The target is a bacterial transcriptional regulator of the HxlR family.

Target sequence: MATQQKSLCPINLALEVFGDRWSLLIVRDMMFAGKRHFREFLQSEEGISSNILTERLGKLVECGVLGKTDDPTHKQKAIYSLTPMGIDLLPVVTQIGIWGRKHTAATKASGAPAAALEKGGPPLQKKMRASLRKAHLGRADTA

Starting antibody Fv (heavy chain H: and light chain L:, each numbered sequentially; unprefixed residues are the target's): VH: QVQLQQSGAELVKPGASVKLSCKASGYTFTSHSMYWVKQRPGQGLEWIGEILPRSGLTNFNEKFKSKATLTVDKSSSTAYMQLSSLTSEDSAVYYCTRSLSSGYWGQGTLVTVSA VL: DIQMTQSPASLSVSVGETVTITCRASENILLNVAWYQQKQGKSPQLLVYAALILADGVPSRFSGSGSGTQYSLKINSLQSEDFGSYYCQHHLGSRITFGGGTKLEIK

Here is the predicted structure of the unmutated complex.
């Protein structure tokens, strides 16, 4: 039922991509927890259902944030990868994490990659981006 | 205040099974994974597995898949680990911990397997 | 699985010295490193998480560093209460491994 475009504001258009409850949590898990497979995403502490996860992964692939390929080492398992468009979400997810730690009742449980990237500054953020490009675009994990 | 209270020491015979408990308080039990860790006397830490209490989904170190069974009782905020077919190699302290980066660990349960 | 090689295995040092303990992973672990201190007979206590972030209540003489495959824990101006065992730990995807440990003893 998303047949009506609300505005051409870039923030609004971005929210059409990742403004739901789950999309940025999936991206977070790929970037910071190294998750690539459906079963790994199901283990999020936020408790995404399999039906919602299926729909959200499909949407993220369709809009170009993720790519999906068969895993040649695990029959009947797909592997999800961030695209260049998806990797560009790294600063977005980082800033959401920084904001959440400052303004909400967020705990420090399961690490705080956003805080680590803030503390490490541009050099660490650049290394993190390069690591994501190698892991997701260089096909090193499939070679 | 977050607390993980583990069950008391166990002295068991080879071939038996034992069920260890970890009662959580001070937080929403279903919001965090629970992890189990083994430490043999004088040795390092070894991850056994994890359980997500909301769904019951588990993830295991391959070494422990046939040794350990993880369950939860959401109504009592308690996680359980059953160890089966015990041998002397299973004599260790076993810890529960909430989210490995959160810093909340149980006090440990000593299991001694002795003929 | 990801191998975690922790070094040194043991270290004999004096109060006031600076100590560095390292962990090397067999692949990039994306800052997913925690460091623990364990006193004899006690549960492990978290020192550092996300490679760089000091846990609440941990003295500032402790610090974490690193990226990619190599990570370190540094203890400046060692105090008598710092003796014990130290472990690194990674959690990437569904994979979790502890380093072999470092026993820090008084010289």
């Amino acid at each position: 039922m998303a047949t009506q475009q609300k505005s051409l504001c870039p923030i609004n258009l971005a929210l059409e991509v990742f403004g739901d409850r789950w999309s940025l949590l999936i991206v977070r898990d790929m970037m910071f927890a190294g998750k690539r497979h459906f079963r790994e995403f199901l283990q999020s502490e936020e408790g995404i259902s399999s039906n919602i996860l299926t729909e959200r992964l499909g949407k993220l692939v369709e809009c170009g944030v993720l790519g999906k390929t068969d895993d040649p080492t695990h029959k009947q398992k797909a592997i999800y990868s961030l695209t260049p468009m998806g990797i560009d979400l790294l600063p977005v997810v980082t800033q959401i994490g920084i904001w959440g730690r400052k303004h909400t009742a967020a705990t420090k449980a399961s690490g705080a990659p956003a805080a680590a990237l803030e503390k490490g500054g541009p050099p660490l953020q650049k290394k993190m981006r390069a690591s994501l490009r190698k892991a997701h675009l260089g096909r090193a994990d499939t070679a | 205040q977050v607390q993980l209270q583990q069950s008391g020491a166990e002295l068991v015979k080879p071939g038996a099974s034992v069920k260890l408990s970890c009662k959580a308080s001070g937080y929403t039990f279903t919001s965090h994974s629970m992890y189990w860790v083994k430490q043999r006397p004088g040795q390092g830490l070894e991850w056994i597995g994890e359980i997500l209490p909301r769904s019951g989904l588990t993830n295991f170190n391959e070494k422990f898949k046939s040794k350990a069974t993880l369950t939860v009782d959401k109504s009592s905020s308690t996680a359980y680990m059953q160890l089966s077919s015990l041998t002397s190699e299973d004599s260790a302290v076993y810890y529960c911990t909430r989210s490995l980066s959160s810093g909340y660990w149980g006090q440990g349960t000593l299991v001694t397997v002795s003929a | 699985d990801i191998q975690m090689t922790q070094s040194p295995a043991s270290l004999s040092v004096s109060v006031g010295e600076t100590v560095t303990i390292t962990c090397r992973a067999s692949e990039n672990i994306l800052l997913n490193v925690a460091w623990y201190q364990q006193k004899q007979g006690k549960s492990p206590q978290l020192l550092v998480y996300a490679a760089l972030i000091l846990a609440d209540g941990v003295p500032s003489r402790f610090s974490g560093s690193g990226s990619g495959t190599q990570y370190s824990l540094k203890i400046n101006s060692l105090q008598s209460e710092d003796f014990g065992s130290y472990y690194c730990q990674h959690h990437l995807g569904s994979r979790i491994t502890f380093g072999g440990g470092t026993k820090l003893e008084i010289k």

All structures and binding effects described here are computed, and none has been measured.

The first round makes the swap L:p.Gly93Ala, which is predicted to boost binding. This CDR-L3 residue keeps its backbone hydrogen bond to Ala33, and its new methyl group rests against Lys35. Next door, L:Leu92 gains contact with Ala33, while L:Ser94 loses a backbone hydrogen bond to Glu40. Alanine may help by filling a little space and stiffening the loop. This design becomes the current lead.

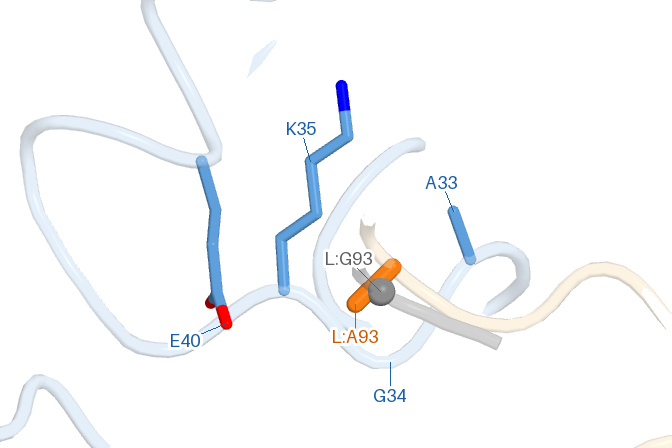
L:p.Gly93Ala beside Ala33, Gly34, Lys35 and Glu40, with the old side chain gray, the new one orange and the target's residues blue. Dashes in these pictures mark polar contacts in a single prediction; a bond that most other predictions lack is treated as absent in the text.

Round 2 combines L:p.Asn32Trp, L:p.Ala50Met and L:p.Leu52Met, and is predicted to diminish binding sharply. In the current lead, L:Asn32 hydrogen-bonds to the Phe32 backbone, L:Ala50 sits against Ala112, and L:Leu52 touches Ala116. The variant has no reliable modelled pose. Crowding by larger side chains is plausible, but no single swap can be blamed, and all are dropped.

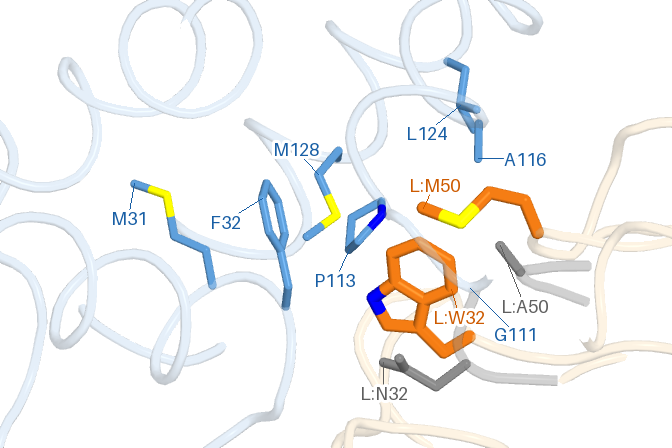
L:p.Asn32Trp and L:p.Ala50Met, with target residues including Met31, Phe32, Ala116 and Leu124.

Pairing H:p.Ser101Tyr with L:p.Leu92Phe in round 3 is predicted to leave binding about the same. The tyrosine in CDR-H3 only grazes Ala109, as the serine does, and L:Phe92 covers Ala33 and Gly34 just as leucine does. The larger rings find no new partners, and the current lead stays.

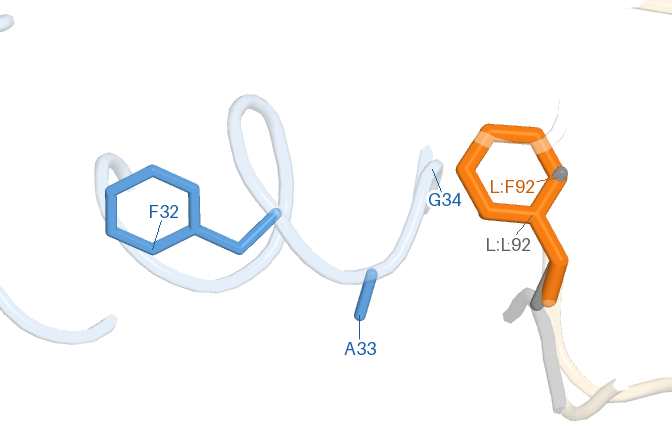
L:p.Leu92Phe beside Phe32, Ala33 and Gly34.

In round 4, H:p.Ser33Asn, L:p.Leu52Ile and L:p.Leu92Phe together are predicted to boost binding. In CDR-H1, H:Asn33 gives up serine's side-chain hydrogen bond to Glu45 but keeps the backbone one, and its amide reaches both the side chain and backbone of Gln43. In CDR-L2, L:Ile52 retains the Ala116 contact and the backbone hydrogen bond to Lys119, and now also packs against that lysine. L:Phe92 again covers Ala33 and Gly34. Some contacts go, including the hydrogen bond from H:Ser99 to Glu45. Round 3 hints that the phenylalanine matters least, though no swap is isolated. All three are carried forward.

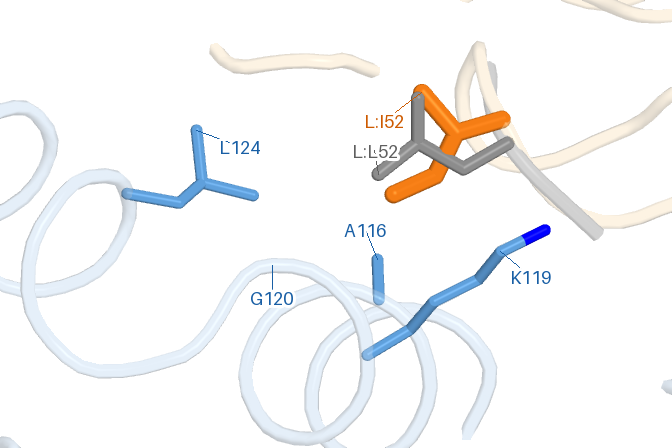
L:p.Leu52Ile beside Ala116, Lys119, Gly120 and Leu124.

Round 5 tries L:p.Ser94Glu and is predicted to diminish binding. The serine lies against Glu40, whereas the glutamate also reaches Gln43 and forms a salt bridge with Lys35. Placing a carboxylate beside Glu40, partly shielded from water, may cost more than the bridge returns. Serine stays.

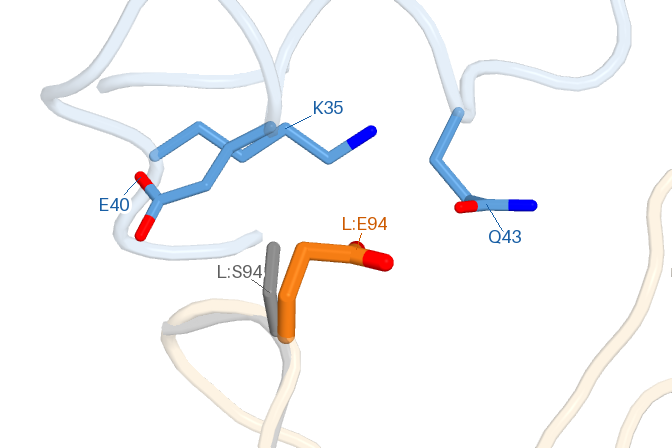
L:p.Ser94Glu among Lys35, Glu40 and Gln43.

L:p.Leu31His, in round 6, is predicted to diminish binding. Both side chains meet Leu124 from CDR-L1, so the contacts alone do not explain the result. A polar imidazole is probably a poorer partner for that hydrophobic residue, and leucine is retained.

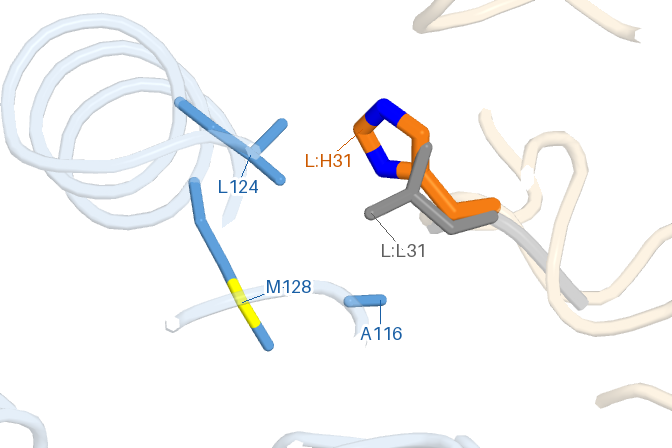
L:p.Leu31His near Ala116, Leu124 and Met128.

Round 7 brings H:p.Asn33Lys, H:p.Leu57Trp and H:p.Ser101Thr, a set predicted to diminish binding. H:Lys33 loses asparagine's hydrogen bonds to Gln43 and puts a positive charge near Lys35. In CDR-H2, H:Trp57 still touches Leu42 and Gln43, but lacks leucine's contact with Arg39 and its backbone hydrogen bond to Gln43. H:Thr101 remains at the fringe of Ala109. Charge repulsion and a looser hold on Gln43 are likely causes, and the set is discarded.

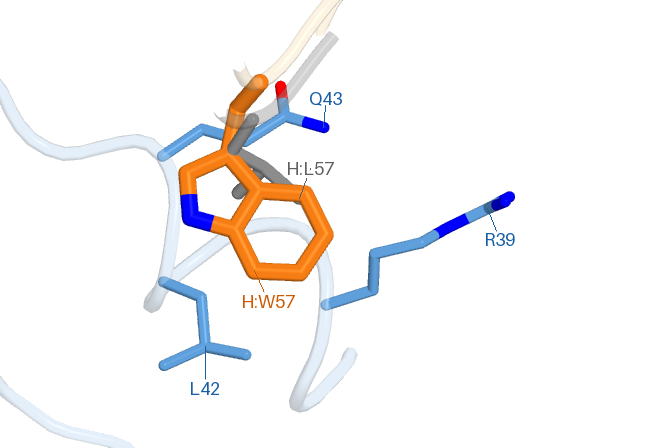
H:p.Leu57Trp beside Arg39, Leu42 and Gln43.

With H:p.Ser102Val in round 8, predicted binding is essentially unchanged. Valine turns a glancing contact with Ala109 into real packing, and H:His32 gains a hydrogen bond to Glu45. These additions bring no clear benefit, so the swap is not kept.

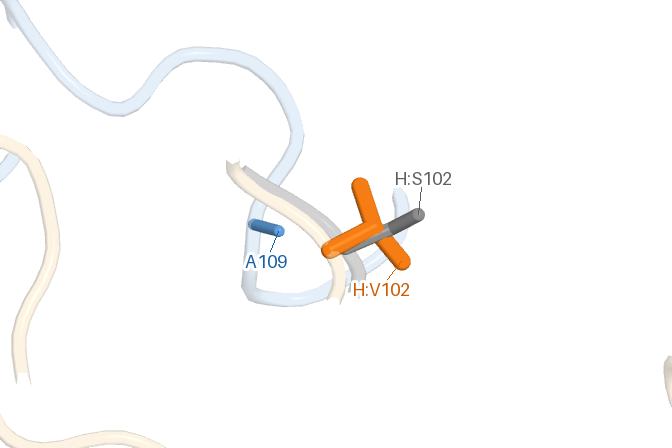
H:p.Ser102Val next to Ala109.

Round 9 applies H:p.Glu50Asp, L:p.Leu31Asp and L:p.Phe92Leu, and is predicted to diminish binding greatly. The original residues contact Gln43, Leu124 and the Ala33–Gly34 pair respectively, but the variant cannot be placed with confidence. Leucine at L:92 is tolerated earlier, so suspicion falls on the aspartates. A charge facing Leu124 would fit the result of round 6, although the shortening at H:50 may also matter. None is adopted.

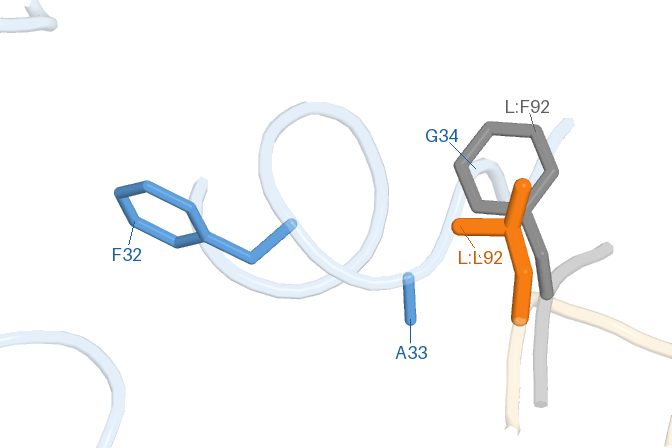
L:p.Phe92Leu beside Phe32, Ala33 and Gly34.

The swaps of round 10, L:p.Leu30Phe and L:p.Ile53Leu, are predicted to boost binding. Where L:Leu30 touches only Met128, the phenyl ring spreads across Met128, Ser131 and Leu132. L:Leu53 keeps isoleucine's contacts with Ala115 and Ala116 and adds Ala112 and Lys119. Both cover more of a largely nonpolar helical surface, which probably explains the gain, though their shares cannot be separated. The pair joins the current lead.

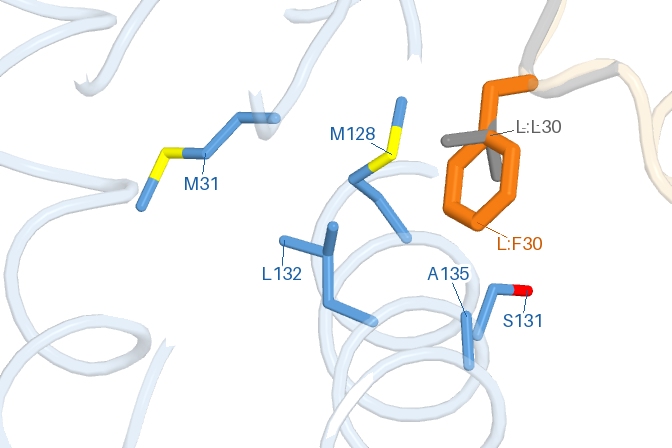
L:p.Leu30Phe among Met31, Met128, Ser131, Leu132 and Ala135.

H:p.Leu100Arg, in round 11, is predicted to have little effect on binding. The CDR-H3 leucine has no consistent target contact, and arginine only brings a like charge near Lys35, apparently at little cost. The current lead is unchanged.

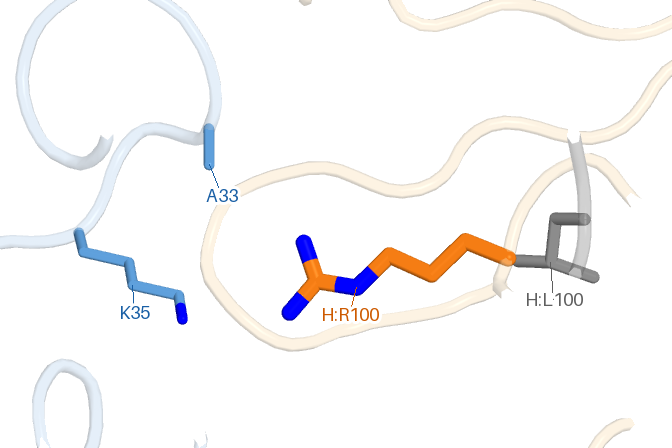
H:p.Leu100Arg near Ala33 and Lys35.

A steep drop in binding is predicted for round 12, which combines H:p.Leu57His, L:p.Ile52Ser and L:p.Ala93Tyr. No dependable pose emerges, so the reasons are conjecture. Histidine and serine replace hydrophobic residues that pack on Arg39, Leu42 and Gln43, and on Ala116 and Lys119, respectively. Tyrosine may be too large where the L:93 backbone bonds to Ala33. The swaps are set aside.

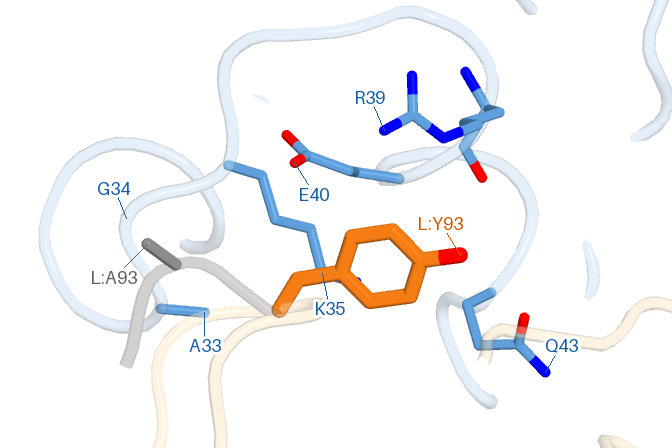
L:p.Ala93Tyr with target residues including Ala33, Gly34, Lys35 and Glu40.

Round 13 tests H:p.Leu52Ile, H:p.Ser102Gln and L:p.Phe92Met, which are predicted to diminish binding substantially. H:Ile52 contacts Gln43 in place of Glu45, H:Gln102 settles against Ala109, and L:Met92 keeps Ala33 and Gly34. L:Ser94 gains a hydrogen bond to Gln43, but H:Asn33 loses its bond to that side chain, H:Glu50 loses contact with it, and H:Leu57 leaves Arg39. The branched isoleucine may disturb this cluster, though it is not tested alone. The current lead stands.

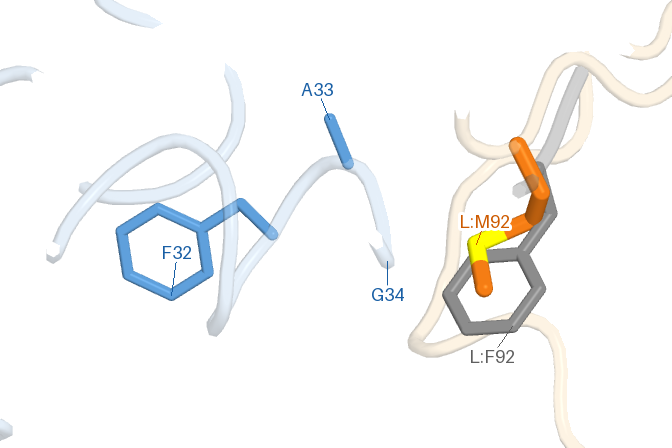
L:p.Phe92Met beside Phe32, Ala33 and Gly34.

In round 14, H:p.Ser31Asn, L:p.Asn28Leu and L:p.Phe30Ile are predicted to diminish binding. H:31 only brushes Glu45 with either side chain. L:Leu28 trades asparagine's hydrogen bond to Ser131 for packing on Lys134, and L:Ile30 meets the same residues as phenylalanine with a smaller surface. Either light-chain change could account for the loss, and none of the swaps is kept.

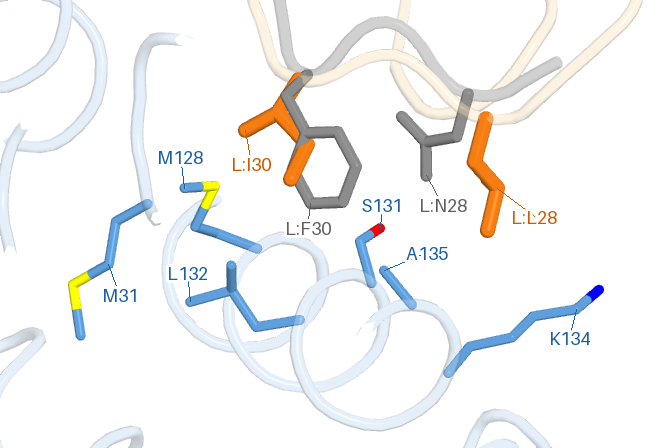
L:p.Phe30Ile and L:p.Asn28Leu with target residues including Met128, Ser131, Leu132 and Lys134.

The best design is the one from round 10, carrying H:p.Ser33Asn, L:p.Leu30Phe, L:p.Leu52Ile, L:p.Ile53Leu, L:p.Leu92Phe and L:p.Gly93Ala. Together these are predicted to boost binding greatly over the start, and the modelled interface is confident.

Final sequence: VH: QVQLQQSGAELVKPGASVKLSCKASGYTFTSHNMYWVKQRPGQGLEWIGEILPRSGLTNFNEKFKSKATLTVDKSSSTAYMQLSSLTSEDSAVYYCTRSLSSGYWGQGTLVTVSA VL: DIQMTQSPASLSVSVGETVTITCRASENIFLNVAWYQQKQGKSPQLLVYAAILLADGVPSRFSGSGSGTQYSLKINSLQSEDFGSYYCQHHFASRITFGGGTKLEIK

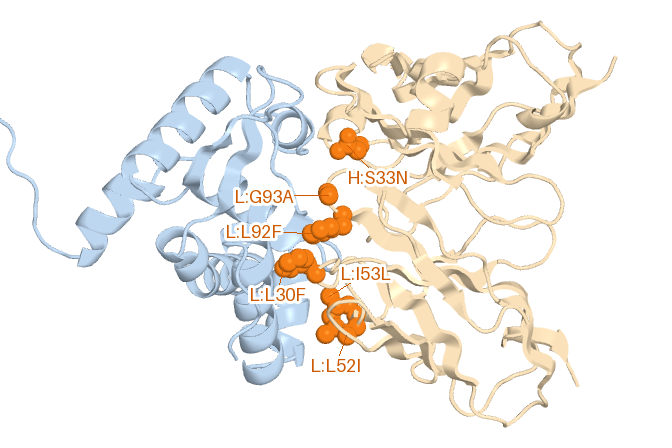
The final complex, with the target pale blue, the binder pale orange and side chains that differ from the start as orange spheres.

The predictions favor hydrophobic light-chain residues against the helical surface from Ala112 to Leu132: phenylalanine at L:30, leucine at L:31 and L:53, isoleucine at L:52 and a small alanine at L:50. Asparagines at L:28 and L:32 supply hydrogen bonds to Ser131 and the Phe32 backbone. Around Ala33 and Gly34, the favored arrangement is leucine or phenylalanine at L:92, alanine at L:93 and an uncharged serine at L:94.

On the heavy chain, the predictions favor keeping the network around Gln43 and Glu45 intact, with asparagine at H:33, glutamate at H:50, arginine at H:54 and leucines at H:52 and H:57. The swaps tried at H:100 to H:102 show no predicted benefit. They argue against polar residues facing Leu124 and an acid beside Glu40 and, less certainly because those swaps come in groups, against lysine at H:33 and bulky rings at L:32, L:93 and H:57.